Mutating a minibinder against an archaeal DUF4258 protein

The starting design was a 91-residue helical minibinder set against a DUF4258 domain-containing protein from a Candidatus Woesearchaeota archaeon.

Target: MKFSNIIIEDKIKEKILTKHRVEAEEIKRVLLSNPLVLRAKYERYMAIGKDEIYLTIIFESKKDITSIITAYHSSEAQIKLYKKKKF

Starting binder: NLGLSPELKKLIIEFLEDLLKAVESNTASDEEYQGYAAVMIGIAMDPEDHDKAFRKVDKVVVLLIDYMDDPSKKEKLIKAIKKLLKEVKAD

The two are predicted to dock like this:
């Protein structure tokens, strides 16, 4: 999946930074790094990737727009999924 | 006590029961098992709000991935699913 129009609303950006210690620049770098993308319930997607650390990004994708819902440091299961699919 | 809302409790139970059926009947593809792993995120929309529940579901997903690589892990996975189902239903 290609990510050309990434939108992170200011409220969501602040929540992710304060609750999860993840910066918007890290989110963008991970999305551009060819992450593992999985489809979840309710028209949501999960991207798992590594910049300096493993991040999981939850987003919606409609009409060429990627809207970030949340992002956090990846769990053990998510890292295992990434390694299994990327290798 | 996992602190689950009624809606989240129902979703976790449905997820675990569907996964248990698939594992016991050996009817799921690798893609379907990966779909079960992805559902964990849709259940716990913000893991910091339900950290304990998220971690327990995450551990079951780790065992599912181990089972996909090693079919001898089937009974370990089934036991873990049943244990978590019991805990969630008692919540």
């Amino acid at each position: 999946m290609k990510f050309s129009n990434i939108i992170i609303e200011d409220k969501i950006k602040e929540k992710i930074l304060t609750k999860h210690r993840v910066e918007a620049e890290e989110i963008k770098r991970v999305l551009l790094s060819n992450p593992l993308v999985l489809r979840a319930k309710y028209e949501r997607y999960m991207a798992i990737g590594k910049d300096e650390i493993y991040l999981t990004i939850i987003f919606e994708s409609k009409k060429d727009i990627t809207s970030i819902i949340t992002a956090y440091h990846s769990s053990e299961a998510q890292i295992k999924l990434y390694k299994k699919k990327k290798f | 006590n996992l602190g689950l809302s009624p809606e989240l409790k129902k979703l976790i139970i449905e997820f675990l029961e569907d996964l248990l059926k698939a594992v016991e009947s050996n009817t799921a593809s690798d893609e379907e098992y990966q779909g079960y792993a992805a559902v964990m995120i849709g259940i716990a929309m913000d893991p910091e709000d339900h950290d304990k529940a998220f971690r327990k579901v995450d551990k079951v997903v780790v065992l599912l991935i181990d089972y996909m690589d090693d079919p001898s892990k089937k009974e370990k996975l089934i036991k873990a699913i049943k244990k978590l189902l019991k805990e969630v239903k008692a919540d």

The binder's second helix lay across the target's strands, with I41 against target M46 and I58. An acidic loop followed, reaching target K15, K19 and H20. The third helix ran along the target's surface from S75 to K84, mixing nonpolar contacts with salt bridges. All structures and binding effects here were model predictions, and experiments might show otherwise. Each mutant of the binder was compared with the reference, the best design up to that point.

The first mutant combined D58W and V61M. D58 had hydrogen-bonded to target S75 and the backbone of A77, and V61 had rested against A77. The pair was predicted to be severely damaging. No reliable binding arrangement emerged. Tryptophan cannot accept hydrogen bonds as aspartate does, and both larger residues may have crowded the site.

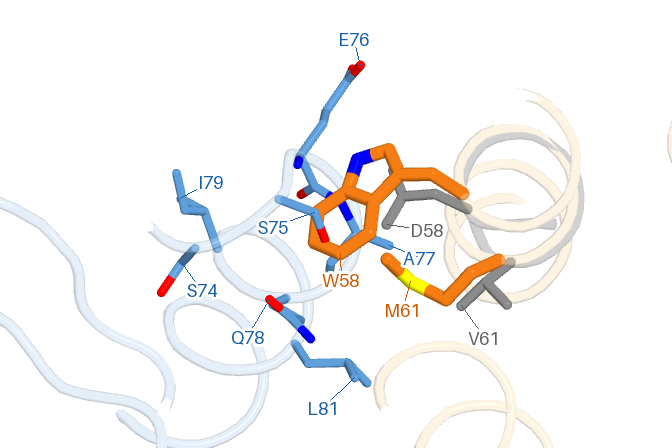
D58W and V61M overlaid on the earlier pose near target S75 and A77, with old side chains gray, new ones orange and target residues blue. Each close-up shows one of several predicted models, with close polar atoms joined by dashes; the discussion ignores those that don't recur across predictions.

L11R changed a first-helix leucine that only grazed target Y42. It was predicted to be tolerated, though without gain, and the reference stood. The arginine found no lasting partner, suggesting that this position contributed little.

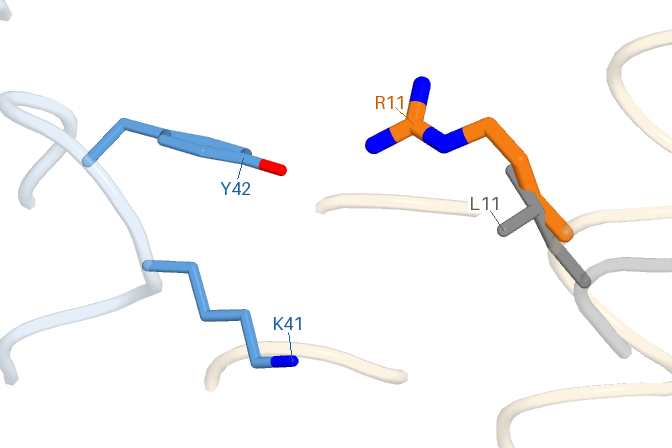
L11R beside target K41 and Y42.

A38S and A44Q came next. A38 had leaned on target L38, while A44 had no consistent contact. Predicted affinity was higher, and this mutant became the reference. S38 still met target L38, and Q44 brushed target R44. Elsewhere, binder I41 reached target A40, F54 met target Y72, and D58 gained a hydrogen bond to the target's E76 backbone. The benefit may have come from better overall seating, with neither mutation isolated.

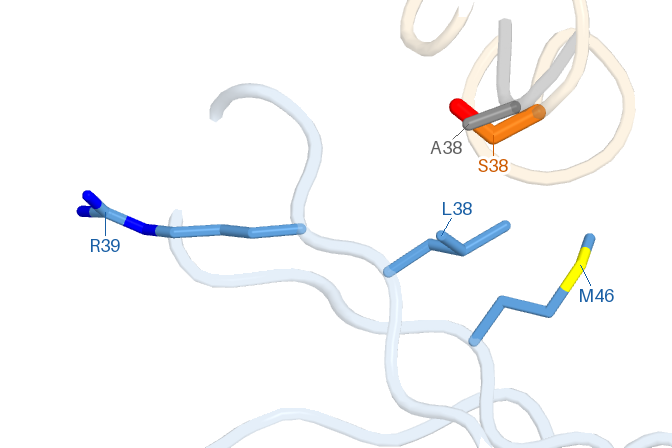
A38S with target L38, R39 and M46.

E48Y and F54M replaced a loop glutamate lying against target K19 and H20 and a phenylalanine lying against target Y72 and S75. This mutant underperformed in silico. The binder shifted, and although Y48 kept its neighbors and hydrogen-bonded to the target's K19 backbone, M54 held no stable contact. A flexible methionine was perhaps a poor substitute for a flat ring.

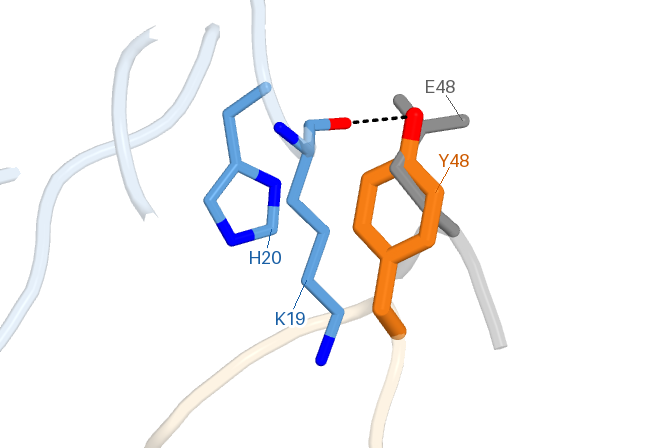
E48Y beside target K19 and H20.

I65Q and D69N altered the third helix, where I65 touched target A77, K80 and L81, and D69 formed a salt bridge with target K84. Together they were predicted to weaken binding. In a shifted pose, Q65 hydrogen-bonded to the target's A77 backbone but left K80 and L81, while N69 hydrogen-bonded to K84. Lost nonpolar contact was a plausible cause, though the charge had changed too.

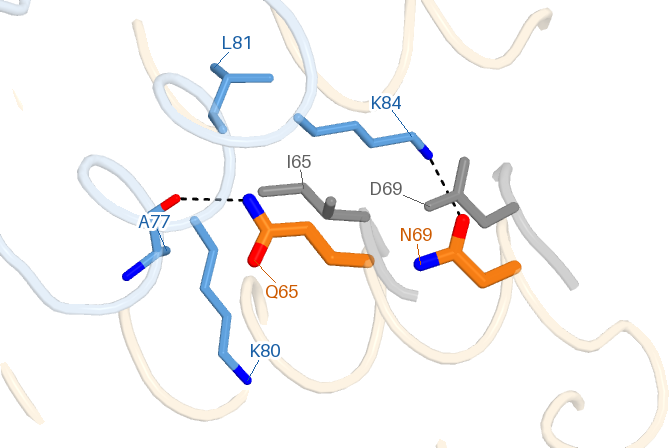
I65Q and D69N with target A77, K80, L81 and K84.

Q44K was paired with D46S. Q44 had brushed target R44, and D46 had made a salt bridge with target K19. Predicted affinity was far lower, and the binder could not be placed with confidence. Both mutations made it more positive near basic target residues, so unfavorable electrostatics may have been responsible.

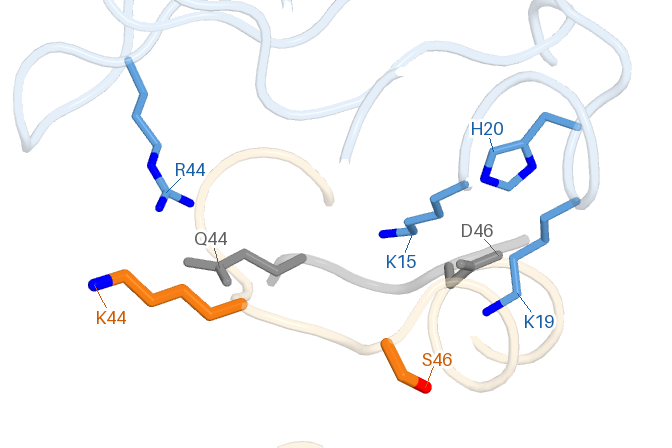
Q44K and D46S overlaid on the earlier pose near target K15, K19, H20 and R44.

I41S and Q44F changed an isoleucine touching target A40, R44 and M46, and the glutamine at the edge of target R44. The combination was predicted to be tolerated, leaving the reference in place. S41 met target M46 and Q78, and F44 grazed target Y72. Binder S38 gained a hydrogen bond to the target's R39 backbone, while F54 lost target Y72. Gains and losses apparently balanced.

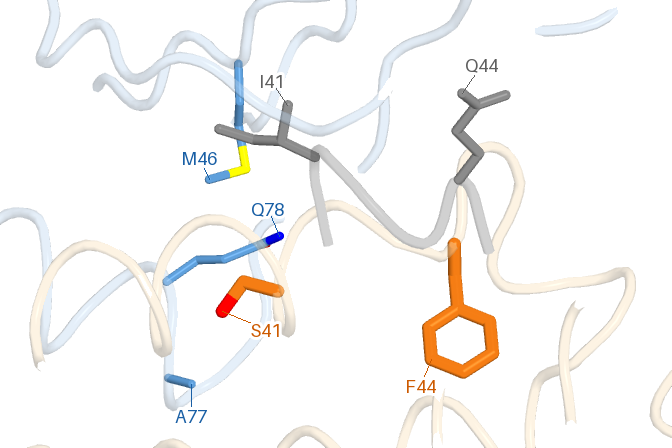
I41S and Q44F near target M46, A77 and Q78, with the old binder overlaid on the new pose.

In the mutant carrying F54L and V62H, the original phenylalanine had touched target Y72 and S75, and the valine target E76, A77 and K80. These changes were expected to hurt badly. No dependable pose remained. Losing the ring or forcing a larger, polar residue against the target helix could each have explained this.

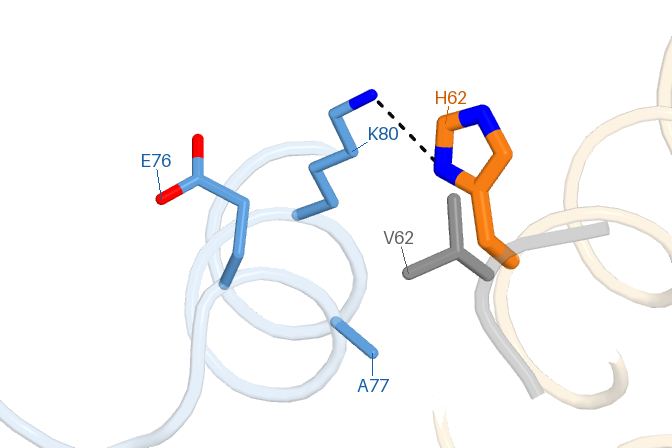
V62H with target E76, A77 and K80.

V61N and D69S replaced the valine against target A77 and the aspartate paired with target K84. They were predicted to strengthen binding greatly and were carried forward. N61 stayed on A77, and S69 only skimmed K84. The binder shifted, bringing in its second helix: D30 formed a salt bridge with target K85, Y33 met target L81, and Y36 met target Q78. These contacts probably outweighed the losses, which included the loop's salt bridge to target K19. The two mutations' shares could not be separated.

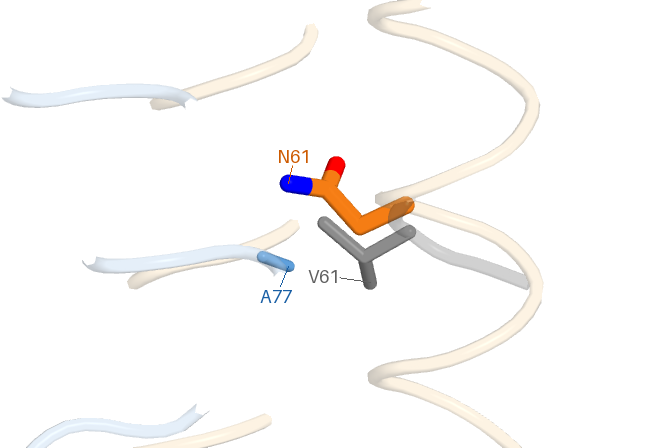
V61N beside target A77.

P47D changed a loop proline that now only grazed target K19. It was predicted to be highly damaging, and no credible complex formed. So slight a contact did not explain this, but proline's rigidity may have been shaping the loop.

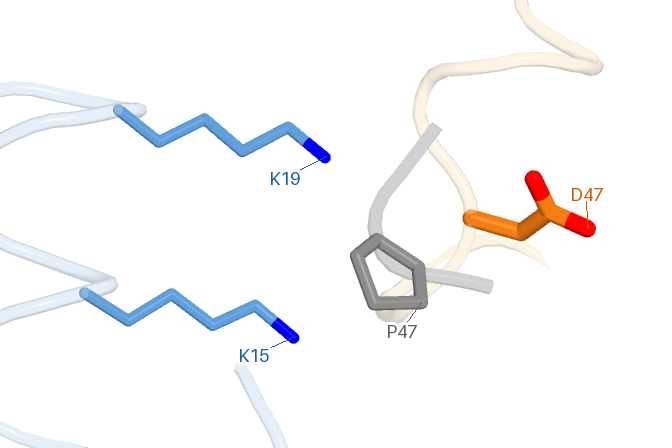
P47D overlaid on the earlier pose near target K15 and K19.

N61R lengthened the residue resting on target A77. Predicted affinity fell sharply, with no trustworthy pose. Since valine and asparagine had both fitted here, the long, charged arginine probably lacked room.

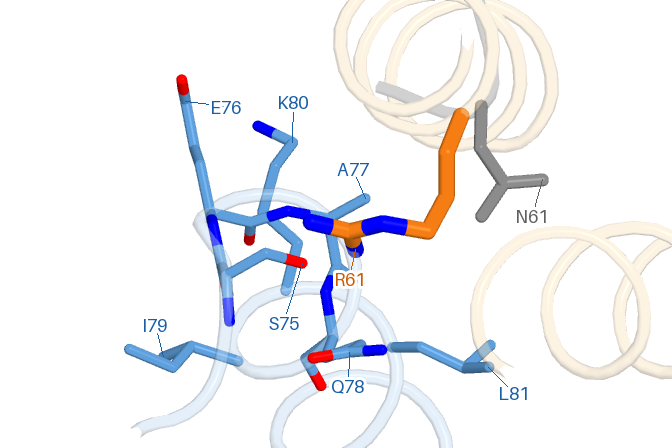
N61R overlaid on the earlier pose near target residues S75 to L81.

E14K reversed a first-helix charge that lay just within reach of target K41. The mutant underperformed by a wide margin in silico. The lysine found no partner, the binder moved, and D30, Y33 and Y36 lost their recently acquired contacts. The glutamate may have helped orient the binder through attraction to target K41.

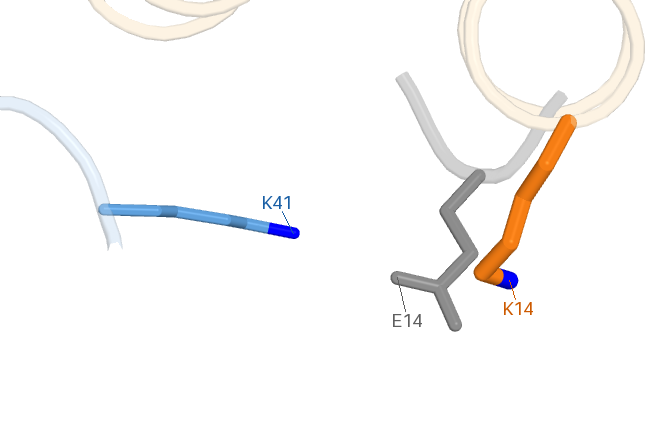
E14K beside target K41.

D58H and N61H placed histidines where the aspartate had bonded to target S75 and the A77 backbone and the asparagine had touched A77. The pair was predicted to weaken binding drastically. The complex had no well-defined arrangement, again consistent with little space for bulk around target A77.

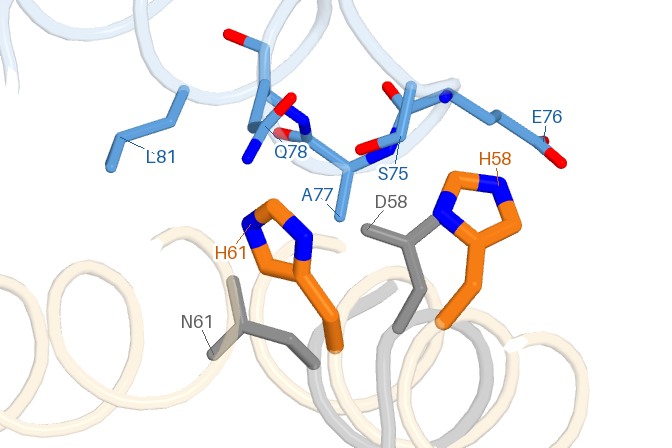
D58H and N61H overlaid on the earlier pose near target S75, E76, A77 and Q78.

Y36K exchanged the tyrosine lying against target Q78. It was expected to hurt considerably. K36 held no lasting contact, and as the binder shifted, Y33 left target L81 and A37 left target L38 and M46. The ring had probably steadied this stretch of the second helix.

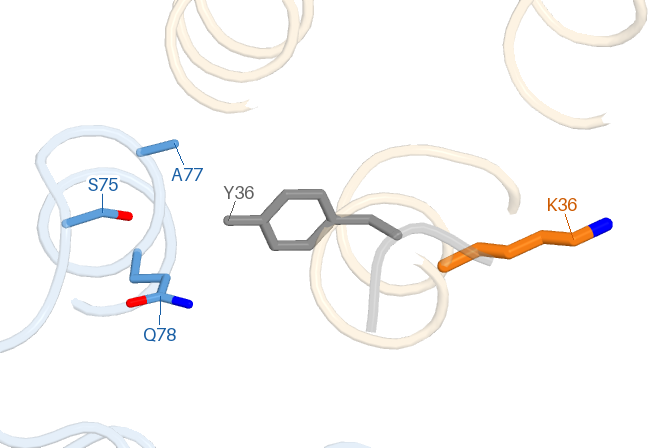
Y36K near target S75, A77 and Q78.

F54M was then combined with S69L. F54 had contacted target Y72 and S75, while S69 had skimmed target K84. Predicted affinity was much lower, and the binder's placement was uncertain. Every replacement of F54 had accompanied a loss, which suggested a need for the ring, although it was never changed alone.

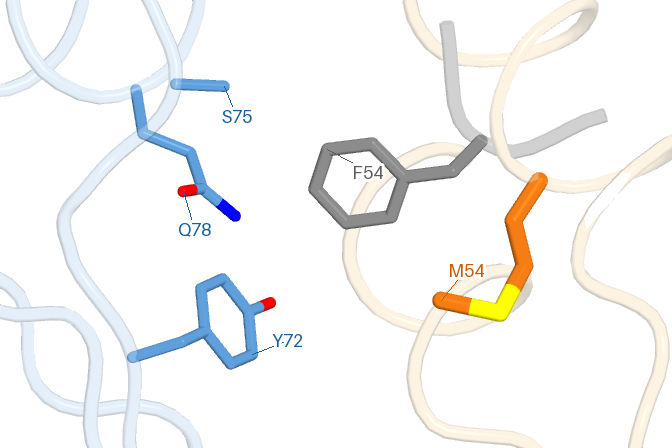
F54M with target Y72, S75 and Q78.

E14Q and V62I altered the glutamate near target K41 and the valine against target E76, A77 and K80. This mutant was predicted to be strongly damaging. I62 kept the valine's partners, but Q14 had none, and the binder shifted, losing the contacts of D30, Y33 and Y36. The resemblance to E14K pointed toward the missing negative charge, though the larger isoleucine could have contributed.

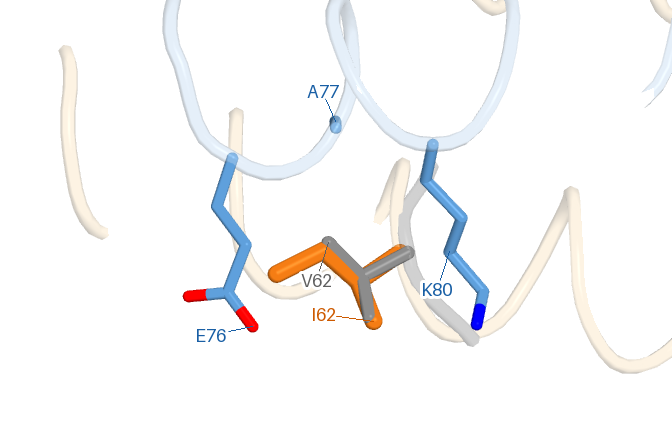
V62I with target E76, A77 and K80.

G35A added a methyl group to a second-helix glycine with no regular target contact. It was predicted to be advantageous and became the reference. The alanine also stayed clear of the target, but binder Y36 gained a hydrogen bond to target Q78, and S69 one to target K84. Alanine favors helices more than glycine does, so it may have firmed up the backbone beside Y36.

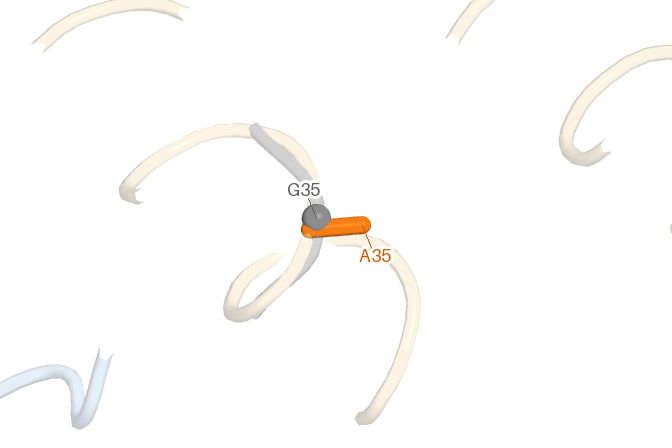
G35A, with no target residue close enough to be drawn.

The best design therefore carried G35A, A38S, A44Q, V61N and D69S. It far outperformed the starting design in silico, and its interface was modelled with confidence.

Final binder: NLGLSPELKKLIIEFLEDLLKAVESNTASDEEYQAYASVMIGIQMDPEDHDKAFRKVDKVNVLLIDYMSDPSKKEKLIKAIKKLLKEVKAD

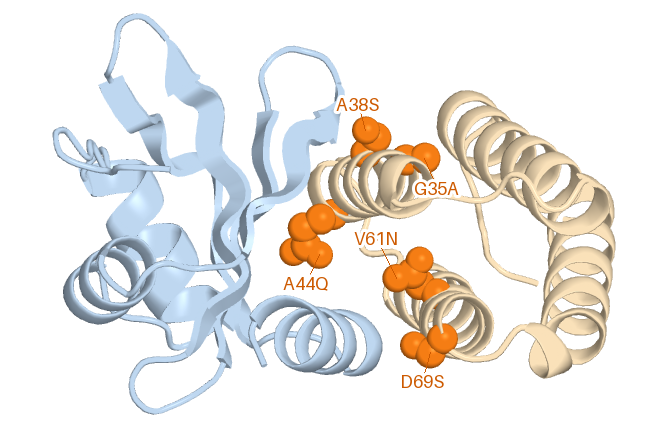
The whole final complex, with the target pale blue, the binder pale orange and the side chains that differ from the start as orange spheres.

For this target, the predictions favored two binder helices gripping the region from Y72 to K85. On the third helix, that meant aromatic F54 against target Y72, D58 hydrogen-bonding to target S75 and the adjoining backbone, and nonpolar V62 and I65 around target A77, K80 and L81. Compact polar residues suited positions 61 and 69 when introduced together. On the second helix, Y33 and Y36 covered target L81 and Q78, with alanine preferred to glycine at 35, while A37, S38 and I41 met the strands. Binder D30 and D66 paired with target K85 and K80.

The predictions argued against bulky side chains near target A77, added positive charge facing the target's basic residues, and replacing the rings at 36 or 54. They also favored keeping E14 and P47, whose slight contacts understated their apparent importance.